Fitting an antibody to an FeS cluster biogenesis protein

How can an antibody grip a surface where greasy side chains, polar strand backbone and charged residues lie side by side? Burying the greasy parts is favorable, but polar groups that lose their water need new partners. This site on a bacterial FeS cluster biogenesis domain-containing protein poses that problem. All structures and binding outcomes here are computed estimates of the interface, with no experiment behind them.

Target: MFTLSEAAAAQIKNSAKQSQSEGLPLRIAAKKNVDGSFHYGVGFEDKTKEEDLAFKSHDITILIAPQSIELLNGTEMDFVKMDDGEERFIFKNPNDPSYTAEDNKSEHNL

Starting antibody Fv: VH: QITLKESGPTLVKPTQTLTLTCTFSGFSSGQLFGPDSWIRQPPGKALEWLALIDDYDKKLNNPSLKSRLTVTKDTSKNQVVLTMTNMDPVDTATYYCARDKYVSAFEYWGQGTLVTVSS VL: DIQMTQSPSSLSTSVGDRVTITCRASQGVLSWLAWYQQKPGKAPKLLIYEADSLESGVASRFSGSGSGTDFTFTISSLQPEDVATYFCQQSYDGLYTFGQGTKLEIK

The two are predicted to dock like this:
């Protein structure tokens, strides 16, 4: 199951206000590349498909297309402050080879 | 409001290294997007994807050009840089930078810059 | 490498006609398929993403369908401003492969 952290949800709501997208679903996509690495895409979306997985996390409607469901299973999207003071979204995804759940304190995206 | 602009040389000699910079403007703090890519188009020919880089410093190069390509991102300058070594006349093309939508399709494109490789 | 084959390579038809362009992938790409319009001297413009989702601000006469290996792009009623080259693009394997394009002209 995919989830948002409280920090990520707060930042997503701010981003929706800034882009005049309040109330729109958030579409999340993941793709596994030929070398086994993952790439992610996130955006506000007003179009839904019948086959989308749709649910709420922190009052945000999340859409995941069928091709991304398995890749995103067990993922938490978080919003963190990095050592350089820059804030960014990260994906804590146990399916992603570049991430490991055992070392969560050191697994912040640097 | 997102705008992308390619900059760099328009004429390069064979064997030289090409460096192109894509500058992004008009995006908001915390705005959500997929990766950024470089794509080229030889005159009258199909588009060819070259490389991508995301906000998490993950990179992927077109395997056919892998050893010639380096892509880097400087988020403080809102820039993505492509370096392509050992240029040849067959590399003459319009070079575009583009930003991905949901890791599926390129929603935003720069206007492109023609790079001519000739002696 | 996933190859994308478009058909036809060129097409000349009349204003108001229905236009159909096909794209075939050398292996299944699920719905990771996009369609672009490119006018001479311009960057491509995204029309359709995820096989059948219309990009915001794109006219409703454009549509896409298909999944797996066989995809169709349709203009329901051709307009003069639709003269362009149209490309499909897959992104299933994390590599972005483009079709060779279909040049659309008006008689």

Heavy-chain residues are marked HC, light-chain residues LC, and unmarked residues belong to the target. Numbering is sequential along each chain. Each variant is built on and compared with the working design, the best so far.

Variant 1. What follows from HC S29I, HC D54I and LC D52Y?

Result: Predicted binding is weaker. In CDR-L2, tyrosine gives up the aspartate's salt bridge to K49, and nearby LC E50 loses a hydrogen bond to that lysine. HC I54 still rests against H39, while HC I29 loses only a faint contact. The broken charge pair is a plausible cause, though it is not isolated.

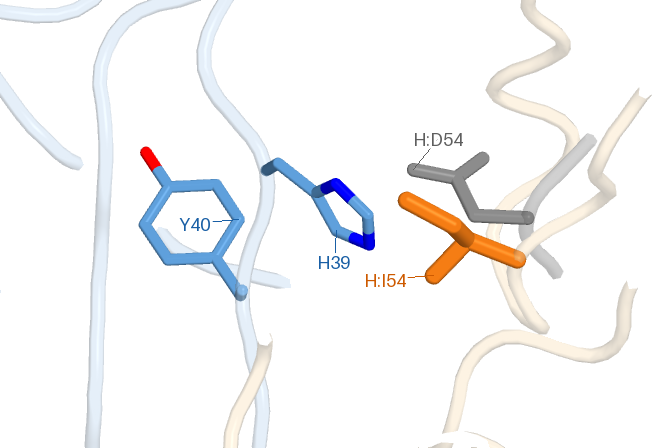
HC D54I near H39 and Y40, with the old side chain gray, the new one orange and target residues blue. Dashes in these pictures mark polar contacts in a single prediction; only those that persist from model to model count as bonds in the text.

Variant 2. How do HC S29T, HC D54E and LC G94R fare?

Result: They are predicted to diminish binding. The longer glutamate in CDR-H2 adds hydrogen bonds to H39 and the Y40 backbone, while the CDR-L3 arginine only grazes N33 and HC T29 leaves Q11. The contacts do not explain the loss, although repulsion between the arginine and K31 might contribute.

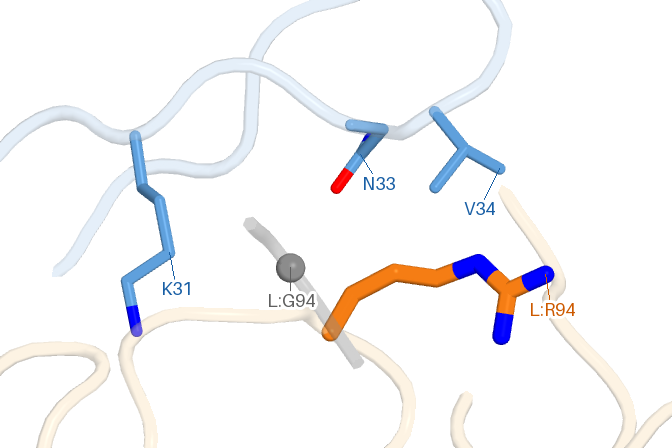
LC G94R beside K31, N33 and V34.

Variant 3. What does LC S91R do alone?

Result: Predicted affinity is lower. The small CDR-L3 serine hydrogen-bonds to K31, whereas arginine reaches N33 and H39. The antibody shifts, and CDR-H2 loses contacts with those same residues, suggesting that the long side chain displaces useful packing.

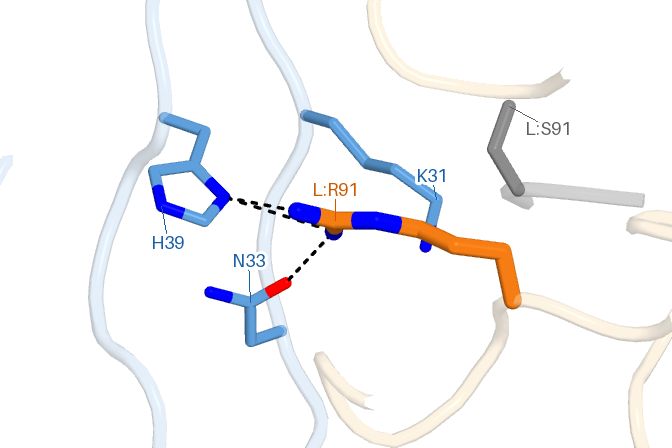
LC S91R with K31, N33 and H39.

Variant 4. What if CDR-H1 takes HC S29T, HC G30E and HC L32T?

Result: Predicted binding is about the same. HC T32 keeps V42 but trades F89 for G43, and the other swaps shed only glancing contacts. HC F33 settles against V42 and F89, perhaps compensating for the missing leucine.

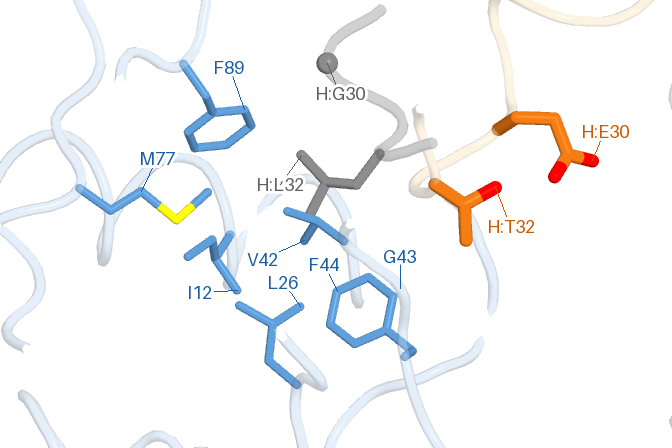
HC L32T and HC G30E near V42, G43, F44 and F89.

Variant 5. What comes of HC Q31T, HC K58Y and LC S91Y?

Result: The trio is predicted to diminish binding. In CDR-H2, the lysine's salt bridge to D96 and hydrogen bond to S98 give way to tyrosine contacts with S37 and H39. LC Y91 retains only the backbone hydrogen bond to K31, and HC T31 drops a slight contact with S15. The lost polar bonds may share the blame.

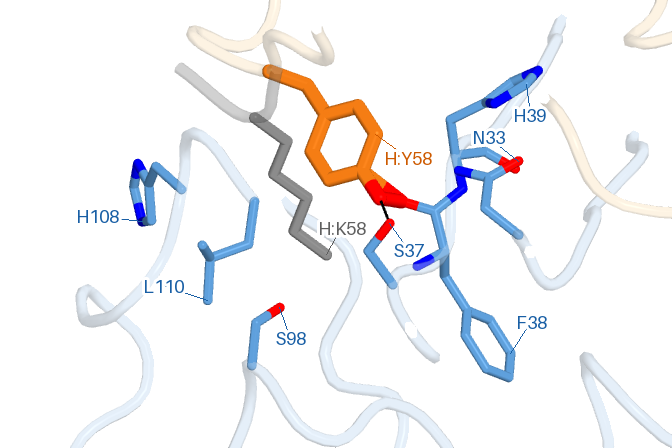
HC K58Y with S37, H39 and S98.

Variant 6. How about HC K58H, HC S104H and LC Y92W?

Result: Predicted binding is weaker. HC H58 lies along F38, H39 and Y40, HC H104 meets K31, and LC W92 stays peripheral. The lysine's links to D96 and S98 disappear again, and the added packing may not repay them.

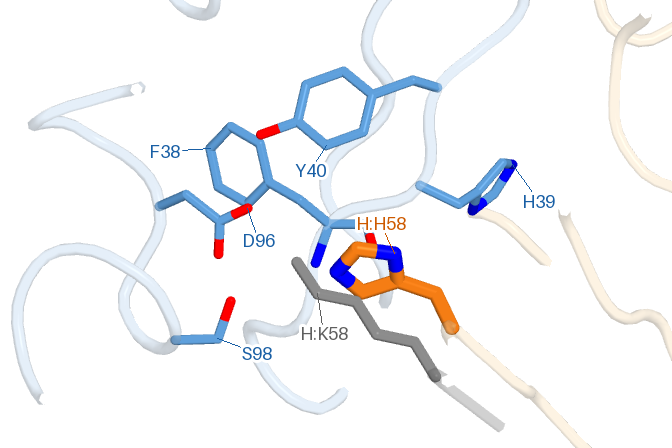
HC K58H among F38, H39, Y40, D96 and S98.

Variant 7. What is the effect of HC V103Y, LC S53Q and LC L95I?

Result: Predicted affinity is lower. In CDR-H3, tyrosine gains G41 but loses the valine's contact with A29, while HC P35 and HC D54 come away from H39. The ring may be too bulky here, though the light-chain swaps, near K49 and V34, could also matter.

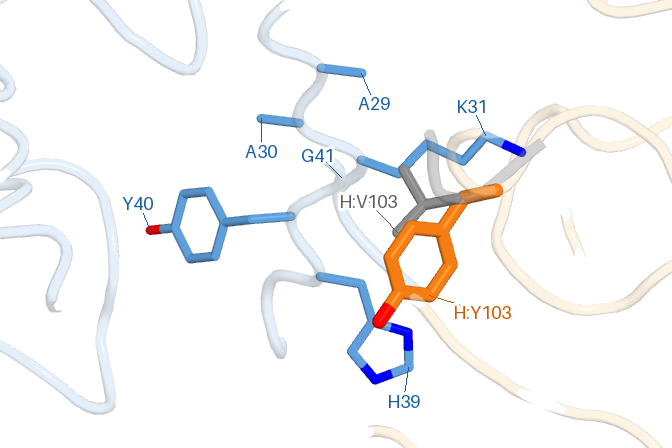
HC V103Y beside A29, K31, H39 and G41.

Variant 8. What happens with HC F33I alone?

Result: It is predicted to boost binding greatly. The CDR-H1 phenylalanine only skims Y40, G41 and V42, whereas isoleucine nestles against hydrophobic V42, F89 and F91. Backbone hydrogen bonds now join HC L32 and HC I33 to V42, and HC G30 to F44. Isoleucine's branched shape favors an extended backbone, which probably helps the loop pair with the target strand. This becomes the working design.

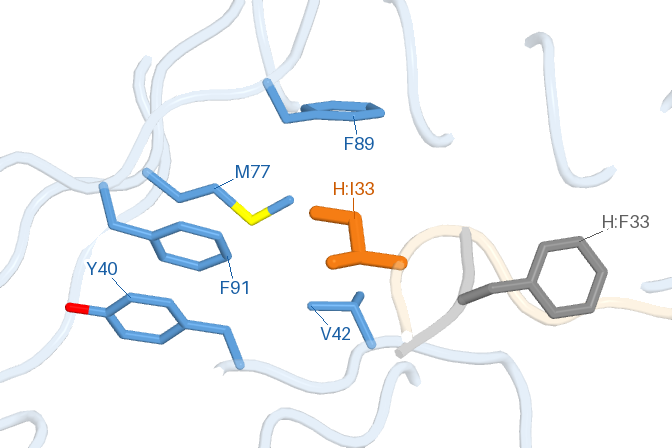
HC F33I with Y40, V42, F89 and F91.

Variant 9. Where do HC L52T, HC Y102W and LC Y92N lead?

Result: Predicted affinity is essentially unchanged. Tryptophan in CDR-H3 lacks the tyrosine's hydrogen bonds to F44 and E45 but still covers R27 and E45, so a large ring may suffice. HC T52 keeps H39, and LC N92 loses only marginal contacts. The swaps are not kept.

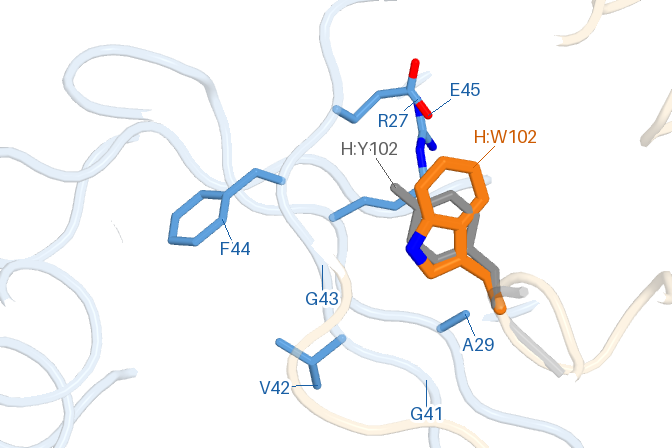
HC Y102W near R27, V42, F44 and E45.

Variant 10. What do HC I33V, HC V103L and LC D93G do together?

Result: Predicted binding is weaker. The shorter HC V33 merely brushes V42, and CDR-H1 loses its backbone pairing. LC G93 gives up the aspartate's hold on V34, while HC L103 adds A30 and G41 to the valine's contacts.

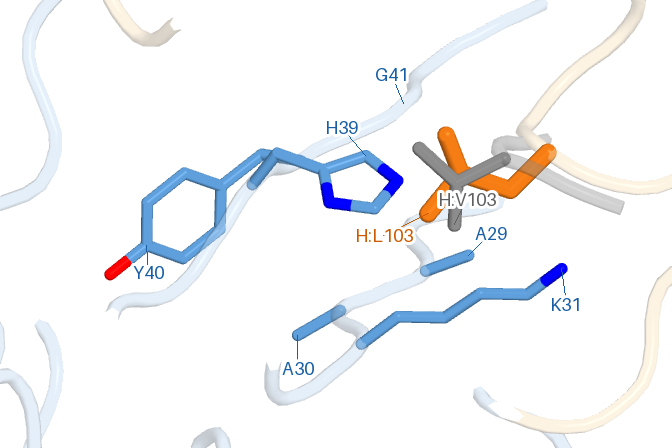
HC V103L with A29, A30, K31 and G41.

Variant 11. And HC V103L by itself?

Result: Predicted binding holds level, so the working design stays. Leucine again reaches A30 and G41 and preserves the backbone hydrogen bond to K31. This points to HC I33V, LC D93G or both as the cause of the previous loss.

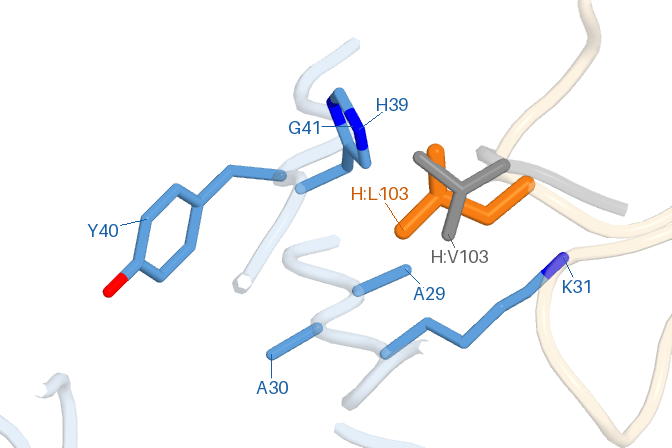
HC V103L against A29, A30, K31, H39, Y40 and G41.

Variant 12. How does the design respond to HC Y102H, HC V103A and LC S91F?

Result: Predicted affinity is much lower. Both smaller CDR-H3 side chains lose their close fit on the strands bearing R27, A29 and H39, and CDR-H1 loses backbone bonds too. LC F91 leans on K31. Underfilling the center of the site is a likely explanation.

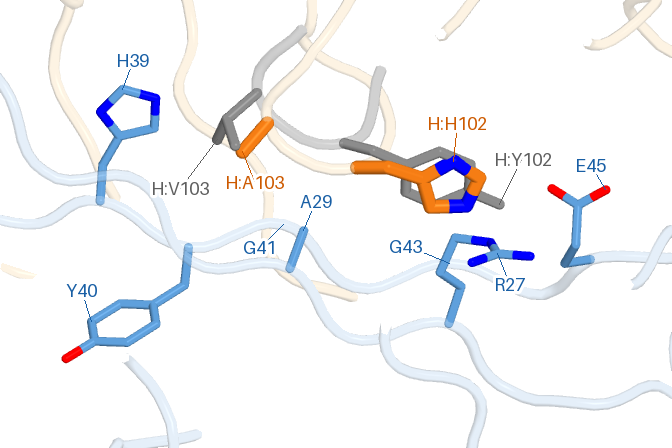
HC V103A and HC Y102H near R27, A29, H39 and E45.

Variant 13. What about HC F27L, HC D55R and HC Y56V?

Result: These are predicted to diminish binding sharply. In CDR-H2, valine touches I90 and F91 but lacks the tyrosine's hydrogen bond to the F89 backbone. HC R55 reverses a charge near R88, and HC position 27 stays off the target. HC I33 loses its packing against V42 and F89, suggesting that the disturbance spreads.

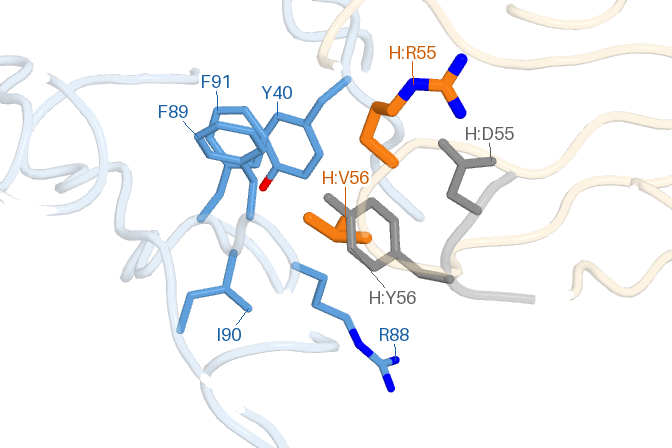
HC Y56V and HC D55R beside R88, F89, I90 and F91.

Variant 14. What follows from HC V103L, LC L30H and LC W32L?

Result: Predicted binding is stronger. In CDR-L1, tryptophan touches both K31 and Q67, whereas leucine touches only Q67, which LC H30 also grazes. HC L103 spreads across A29, A30 and K31. Since that swap is neutral alone, the gain probably needs the CDR-L1 changes. All three enter the working design.

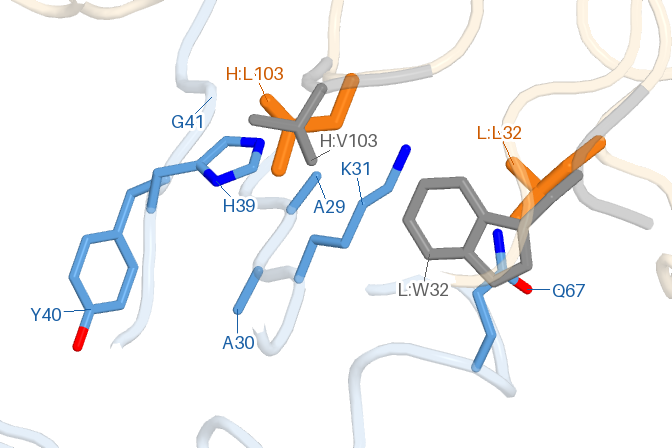
HC V103L and LC W32L with A30, K31, H39 and Q67.

Variant 15. What does LC L32W do alone?

Result: Predicted binding is far weaker, so leucine stays. Tryptophan regains K31, while LC Y49 loses its packing against E45. The large ring may crowd this region when HC L103 and LC H30 are present, though the contacts do not explain so large a drop.

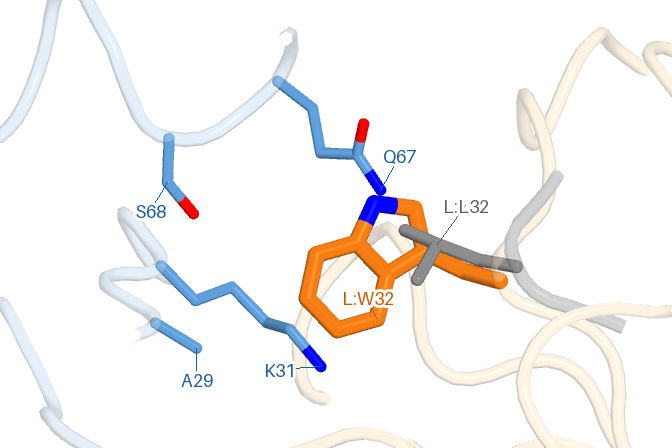
LC L32W near A29, K31, Q67 and S68.

The best design overall is variant 14, which carries HC F33I, HC V103L, LC L30H and LC W32L. Its interface is modelled confidently, and its predicted affinity is much higher than the starting antibody's.

Final design: VH: QITLKESGPTLVKPTQTLTLTCTFSGFSSGQLIGPDSWIRQPPGKALEWLALIDDYDKKLNNPSLKSRLTVTKDTSKNQVVLTMTNMDPVDTATYYCARDKYLSAFEYWGQGTLVTVSS VL: DIQMTQSPSSLSTSVGDRVTITCRASQGVHSLLAWYQQKPGKAPKLLIYEADSLESGVASRFSGSGSGTDFTFTISSLQPEDVATYFCQQSYDGLYTFGQGTKLEIK

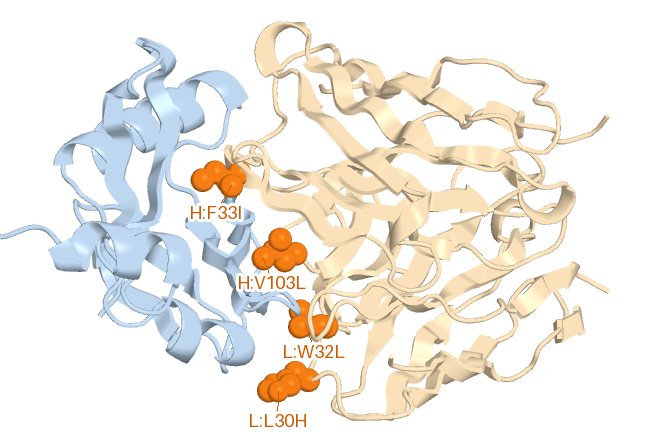
The final complex, with the target pale blue, the antibody pale orange and side chains that differ from the start as orange spheres.

The predictions favor a binder that pairs its CDR-H1 backbone with V42 and F44, with isoleucine at HC 33 against V42, F89 and F91. In CDR-H3 they favor a large aromatic at HC 102 and a medium aliphatic at HC 103. With leucine there and histidine at LC 30, leucine is much preferred to tryptophan at LC 32.

Around this core, the predictions favor a small serine at LC 91 beside K31, where arginine is best avoided. Less certainly, because these swaps come in groups, they favor keeping HC Y56 by F89, HC K58 near D96 and LC D52 opposite K49, and avoiding shrunken CDR-H3 side chains or a ring at HC 103.